# Fitting a minibinder to NADPH-dependent 7-cyano-7-deazaguanine reductase

Let us begin with the surface the binder covered on its target, bacterial NADPH-dependent 7-cyano-7-deazaguanine reductase. It was mostly strands and loops, where prolines, threonines and a tyrosine lay among a few charged side chains. All the structures and binding effects here were computed, not measured, and may be mistaken.

The target sequence: MDFTETPSADQLETFPNPKPGRDYSIEIICPEFTSVCPKTGQPDYGTIVFTYTPGEKCVELKSLKLYLQRFRNQGIFYEQVTNRLLDDFVEASQPVRCVVVSKWTPRGGISTNVTASYTAEQTRPG

The starting binder, 76 residues long: GKKYSYSEEEIKEMLEHRYRQIREYFKNESAKERYERFLSIVELMREDFIDENLEVLKKIAKKYENIMIEEIKKEQ

Folding the sequences together gives this model.
Amino acid sequence: MDFTETPSADQLETFPNPKPGRDYSIEIICPEFTSVCPKTGQPDYGTIVFTYTPGEKCVELKSLKLYLQRFRNQGIFYEQVTNRLLDDFVEASQPVRCVVVSKWTPRGGISTNVTASYTAEQTRPG
Amino acid sequence: GKKYSYSEEEIKEMLEHRYRQIREYFKNESAKERYERFLSIVELMREDFIDENLEVLKKIAKKYENIMIEEIKKEQ
């Protein structure tokens, strides 16, 4: 894998939702996430949790794992990466709702958790 | 890869946090599965540490590994 390549939404693969219109939730727990602190140059370790209600498509997990691994050497703040993960996940899968929570190992006794959420706008019959 | 230096206190904080997250998120998996996840996480961290930190990492990680090994024995 080329770690110099920028992570992007088109790296996430999807497959058809087996129950479109059903209000159900999928939780994906990714405990091996690493990025780089822009200020110190040191690794930041975290758990990323994606919780989503799929629309027409579900996210394929092997592609998600590989997508997440591309952040290994990315200098990016906790807030930036959490929102980037949400944006890419939403772009790829177009869910009804999606929440990304990131939970980071402490620095100087301070623990950071970031929550970012998306809800699709309802369309009106025309 | 680049290697990083950490204080003993930083290593303690990182490992305690990782251990607690595994217990929280994977409580419904077997004790053996949680143990294997912990080992994988420690190995990823080890790859980032300077050689001088590796004995401290091993010592602190061993504390949690021993707890998890005892949990595996109880499930058998």

At the outset, the binder's first helix lay against target Y45, T47 and K103 through P106, while its second reached E32, Y45 and R72. Two binder loop residues, Y4 and F26, covered target P43 and P31 respectively. Each design was made from, and compared with, the best so far, which we will call the reference.

## Y to I at position 4, E to W at 13, L to N at 44, D to M at 48

Predicted affinity was far lower, and the starting binder remained the reference. Binder Y4 had rested on target G41, Q42 and P43, while binder D48 had hydrogen-bonded to Y45 and formed a salt bridge with R72. No reliable pose emerged, so the loss could not be traced to any one substitution.

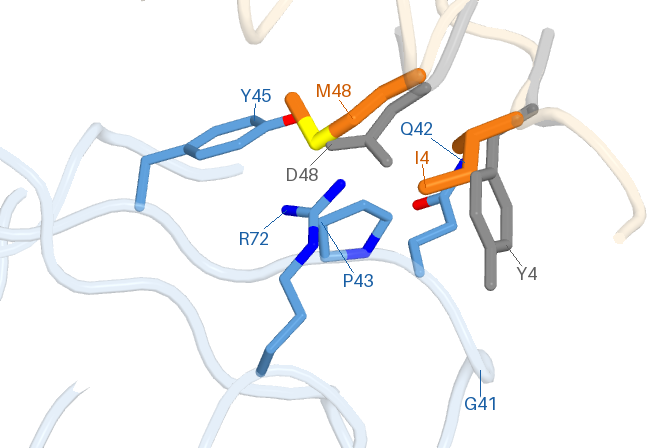
Y to I at 4 and D to M at 48, overlaid on the reference pose near target G41, Q42, P43, Y45 and R72, with old side chains gray, new ones orange and target residues blue. Only one of the repeated predictions is pictured each time, with dashes for its possible hydrogen bonds; the text counts only contacts that most of the models share.

## Y to F at position 6

This substitution was predicted to be beneficial, and the design became the reference. In the binder's opening loop, Y6 had only grazed target Q42, P43 and Y45, whereas F6 settled against P43. Removing the hydroxyl may have let the ring sit more comfortably on the nonpolar proline, although binder Y4 lost its packing against G41.

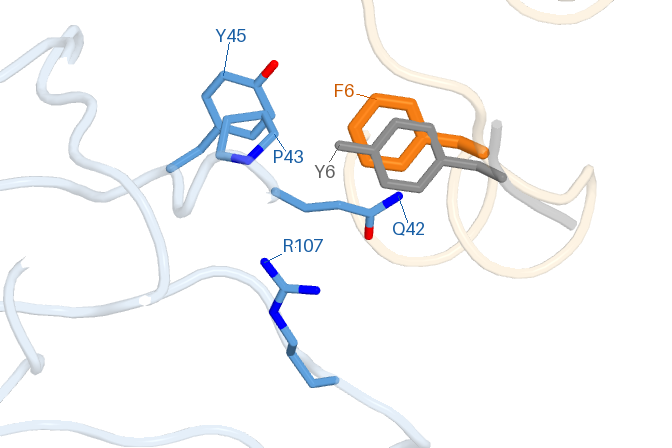
Y to F at 6, with target Q42, P43 and Y45.

## Y to K at position 4, R to K at 18, E to D at 47, D to L at 48

The predicted effect was strongly negative, and the set was dropped. On the first helix, binder R18 had donated hydrogen bonds to the target backbone at P31 and G46. Lysine kept the charge without arginine's branched tip, and leucine could not reproduce the polar bonds of binder D48. Without a dependable pose, these remained only possible causes.

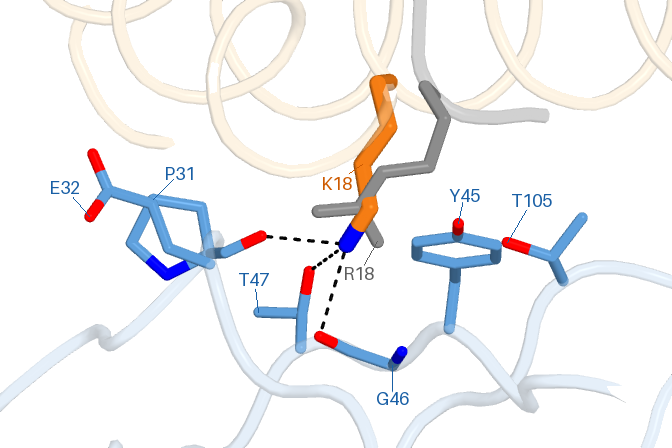
R to K at 18, with target P31, G46 and T105.

## S to T at position 5, M to I at 14, E to W at 24, D to Y at 48

Together these were predicted to be highly deleterious, leaving the reference in place. Two binder acids disappeared: E24, which had paired with target K103, and D48, which had paired with R72. Bulky aromatics could replace neither charge, but the modelled complex was too uncertain to show where they went.

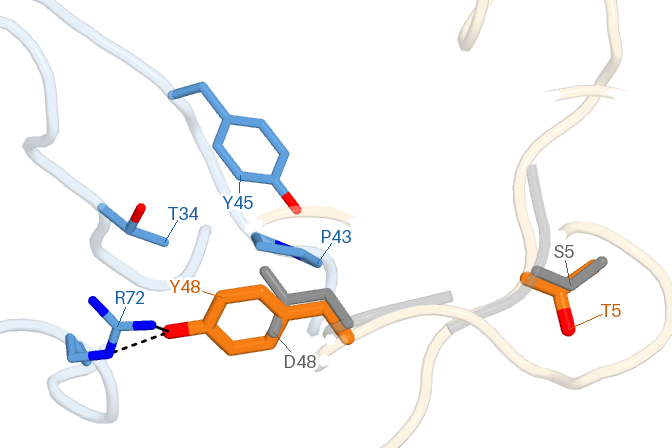
D to Y at 48 and S to T at 5, with target P43, Y45 and R72.

## Q to N at position 21

Predicted affinity was lower, so glutamine stayed. From the first helix, either amide could hydrogen-bond to target T47. Nearby, however, binder R18 lost its bond to the backbone of target G46 and gained packing on Y45. Perhaps reaching T47 with a side chain one carbon shorter disturbed the fit of the helix.

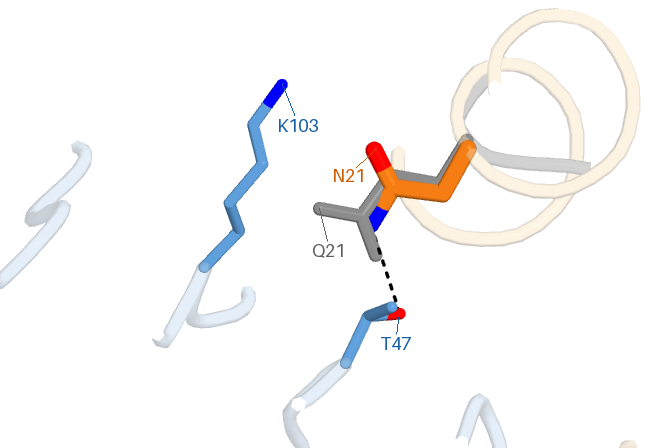
Q to N at 21, with target T47 and K103.

## H to F at position 17

The substitution was predicted to be neutral and was not adopted. Binder H17, on the first helix, had hydrogen-bonded to the backbone of target W104 and leaned on T105 and P106. Phenylalanine gave up the bond but covered K103 through P106, so wider packing plausibly offset the loss.

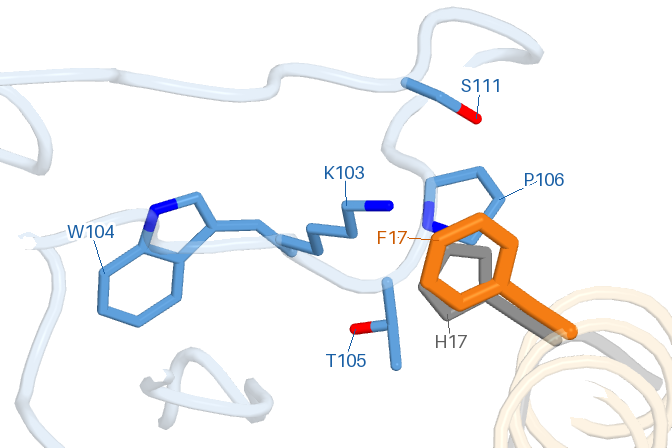
H to F at 17, with target K103 through P106.

## E to I at position 24

Here predicted affinity hardly moved, and the reference stood. Binder E24 had formed a salt bridge with target K103, while isoleucine found no lasting partner. That bridge apparently contributed little, as is common when water competes for charges on a protein surface.

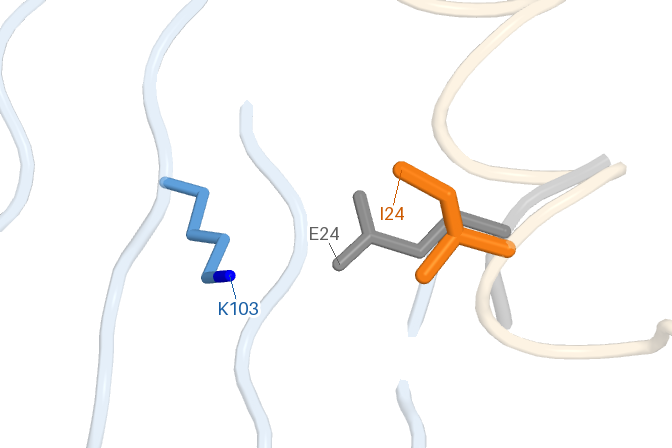
E to I at 24, with target K103.

## E to D at position 10, R to E at 18, D to Q at 48

This design had much lower predicted affinity and was set aside. Binder E10 had made no stable contact, but R18 had bonded to the target backbone, whose carbonyl oxygens would not welcome a carboxylate. Glutamine at 48 also removed the charge facing target R72. Either could have mattered, and there was no trustworthy pose to decide between them.

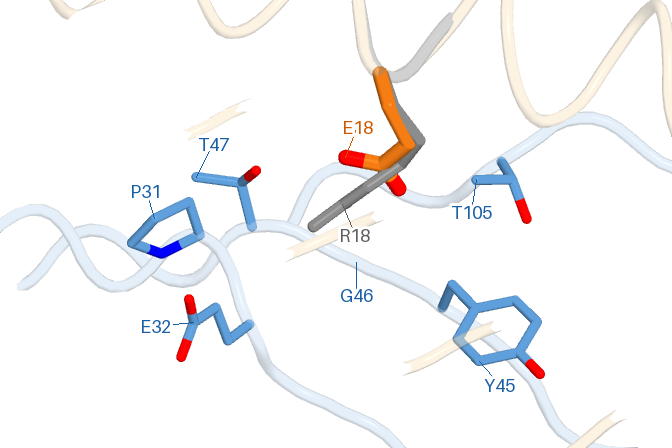
R to E at 18, overlaid on the reference pose, with target P31, G46 and T105.

## S to R at position 40, E to Q at 47

The pair had a positive predicted effect, and both were carried forward. On the second helix, binder S40 had hydrogen-bonded to target E32. Arginine now lay against that glutamate and formed a salt bridge, while binder M14 gained contact with target T105. Position 47 only brushed target R72 before and after. The new charge pair seemed the likelier explanation, though it was not tested alone.

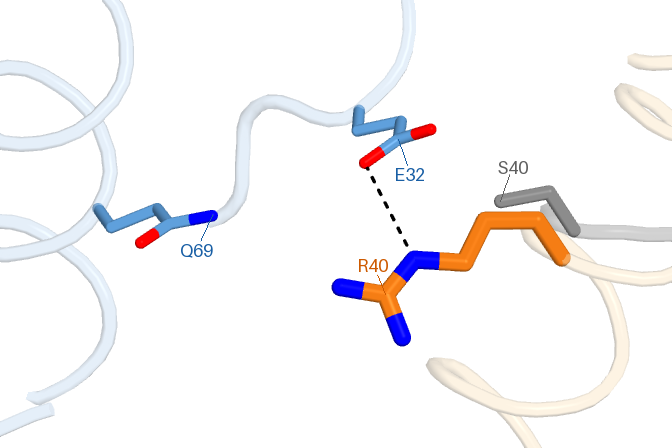
S to R at 40, with target E32 and Q69.

## M to N at position 14, M to H at 45

Predicted affinity was about the same, and the reference kept both methionines. Binder N14 traded packing on target Y45 and T105 for a hydrogen bond to T105, while binder H45 covered target Y45 as methionine had. Elsewhere, binder F6 reached Y45 and binder L44 lost a backbone bond to R72. This patch appeared to tolerate polar replacements.

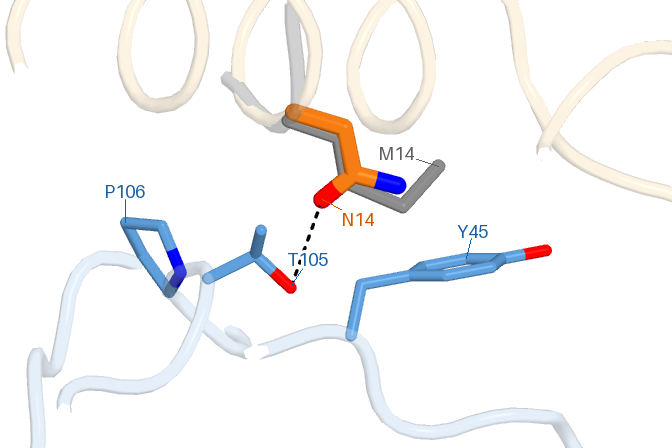
M to N at 14, with target Y45, T105 and P106.

## R to Y at position 18, E to A at 24, R to E at 37

A large negative predicted effect ruled out this combination. Binder E24 and R37 had only skimmed the target in the reference, whereas R18 had bonded to its backbone. Tyrosine may have fitted poorly there, or the new acid at 37 may have repelled target E32. The binder could not be placed reliably enough to tell.

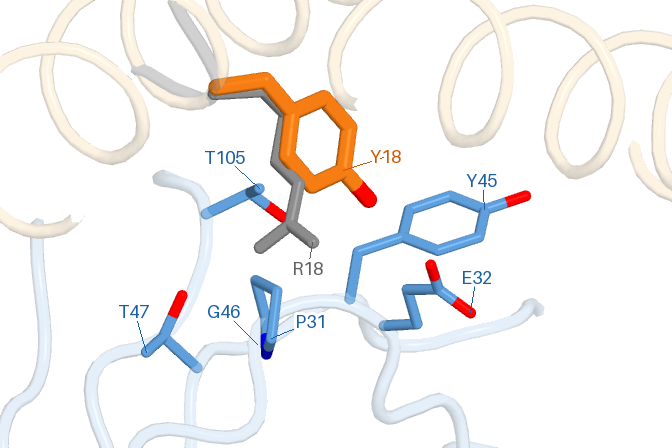
R to Y at 18, overlaid on the reference pose, with target P31, E32 and G46.

## Y to W at position 4, L to I at 44, M to I at 45, N to Q at 53

Predicted affinity was higher, and all four entered the reference. Binder W4 kept tyrosine's contacts with target G41, Q42 and P43 and extended to T40. The isoleucines at 44 and 45 preserved packing on target E32 and Y45 respectively, while binder Q53 stayed off the interface. Backbone hydrogen bonds from binder positions 5 and 44 were lost. The broader ring may have helped outweigh them, but its share was not isolated.

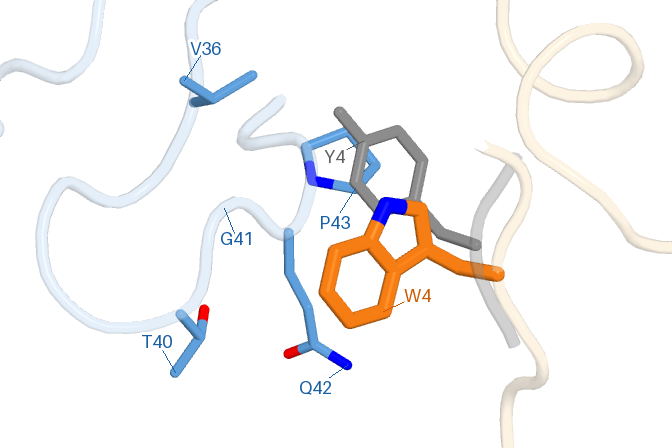
Y to W at 4, with target T40 through P43.

## D to E at position 51

Lengthening this acid was predicted to be neutral, and aspartate was retained. The position lay on the binder's third helix, where neither side chain made sustained contact with the target.

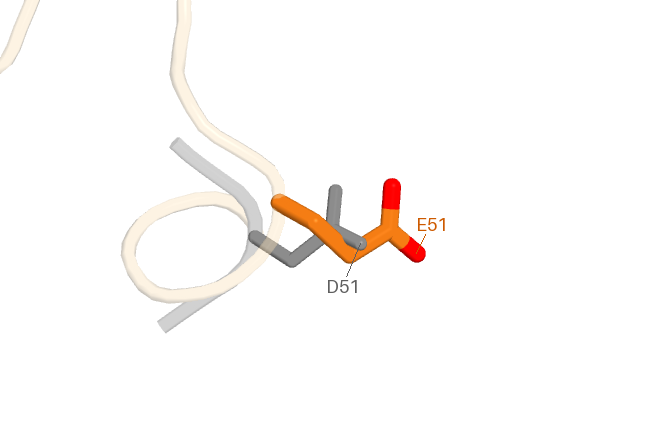
D to E at 51, with no target residue close enough to draw.

## F to D at position 26

This single substitution was predicted to be strongly deleterious and was discarded. From the loop after the first helix, binder F26 had covered target I29 and P31, and aspartate held neither. A small charged group was presumably a poor match for that hydrophobic patch. Binder W4 also lost target T40, and new contacts from binder R37, including a salt bridge to E32, did not compensate.

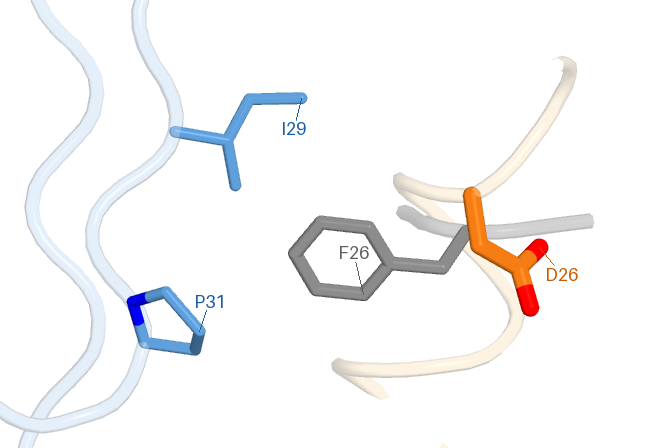
F to D at 26, with target I29 and P31.

## H to F at position 17, R to H at 18, R to E at 20

These first-helix substitutions raised predicted affinity and gave us a new reference. Binder F17 spread across target G46 and K103 through P106. Binder H18 gave up arginine's backbone bonds and rested on target Y45, while E20, like R20 before it, had no steady partner. Binder F6 also gained target Y45, and binder E10 bonded to Q42.

Recall that F17 alone had been predicted to be neutral. The gain therefore probably depended on its companions or on substitutions adopted in between. Notice, too, that R18 proved replaceable, although the earlier sets that changed it had all fared badly.

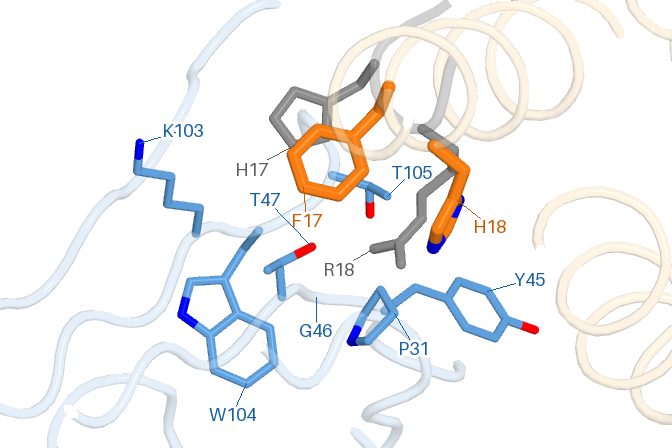
H to F at 17 and R to H at 18, with target Y45, G46 and K103 through T105.

## Q to R at position 21, R to W at 37, R to K at 40, I to F at 44

Predicted affinity fell sharply, and the reference held. Binder R21 lost the hydrogen bond to target T47 and brought a positive charge close to K103, while binder K40 failed to keep the salt bridge with E32. The new aromatics added packing, W37 on target P31 and F44 on F33, T34 and Y45. That extra contact apparently could not make up for poorer polar matching.

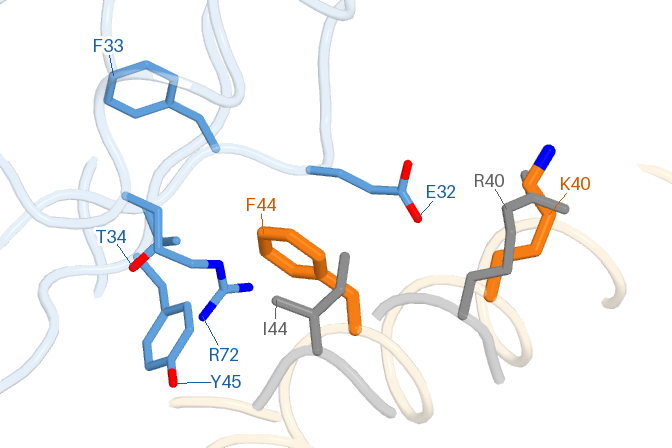
I to F at 44 and R to K at 40, with target E32, F33, T34 and Y45.

## Q to I at position 21, Q to I at 47, D to R at 48

The predicted effect was heavily negative, and none was kept. Binder I21 touched target T47 but could not hydrogen-bond to it, and I47 found no partner. Binder R48 reached the backbone of target R72, yet lost aspartate's salt bridge and its bond to Y45. The lost polar pairings at 21 and 48 were both plausible causes.

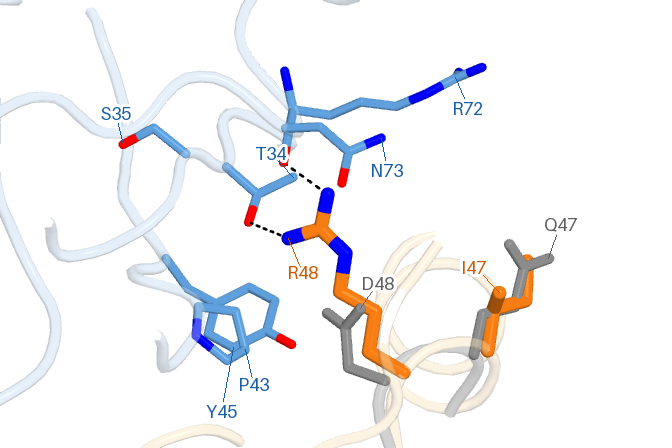
D to R at 48 and Q to I at 47, with target T34, P43, Y45 and R72.

## The final design and what the target wanted

The best design overall was the one that introduced F17, H18 and E20, having inherited W4, F6, R40, I44, I45, Q47 and Q53. Its predicted affinity was far higher than the starting binder's, and its interface was modelled with confidence.

Its sequence: GKKWSFSEEEIKEMLEFHYEQIREYFKNESAKERYERFLRIVEIIRQDFIDEQLEVLKKIAKKYENIMIEEIKKEQ

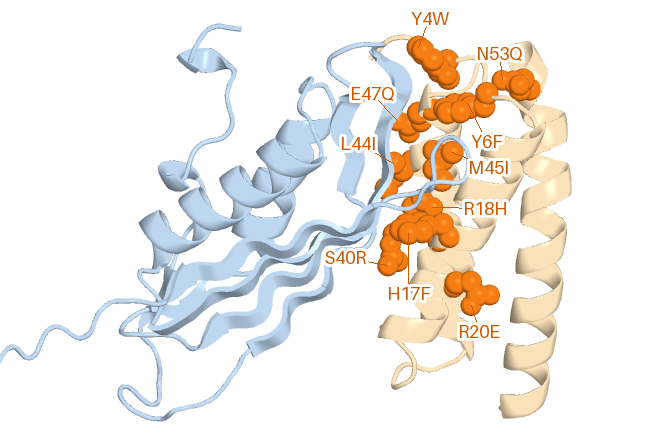
The final complex, with the target pale blue, the binder pale orange and side chains that differ from the start as orange spheres.

So what did the predictions favor? First, they favored aromatic rings over the target's prolines and their neighbours: binder W4 and F6 around P43, F17 along K103 through P106, and F26 on I29 and P31, beside the unchanged Y25. Single substitutions supported phenylalanine at 6 and 26, whereas W4 and F17 were adopted only within groups. Binder positions 14, 18 and 45 surrounded target Y45 and each accepted more than one kind of side chain.

Second, they favored particular polar partners: glutamine at 21 for target T47, arginine at 40 for E32, and aspartate at 48 for Y45 and R72. Every design that replaced D48 had far lower predicted affinity, though each carried other substitutions too. By contrast, the salt bridge from binder E24 appeared dispensable.

Finally, the predictions argued against putting an acid at 26 or shortening Q21 and, less directly, against placing positive charge beside target K103 or R72, or giving up those polar partners for extra bulk.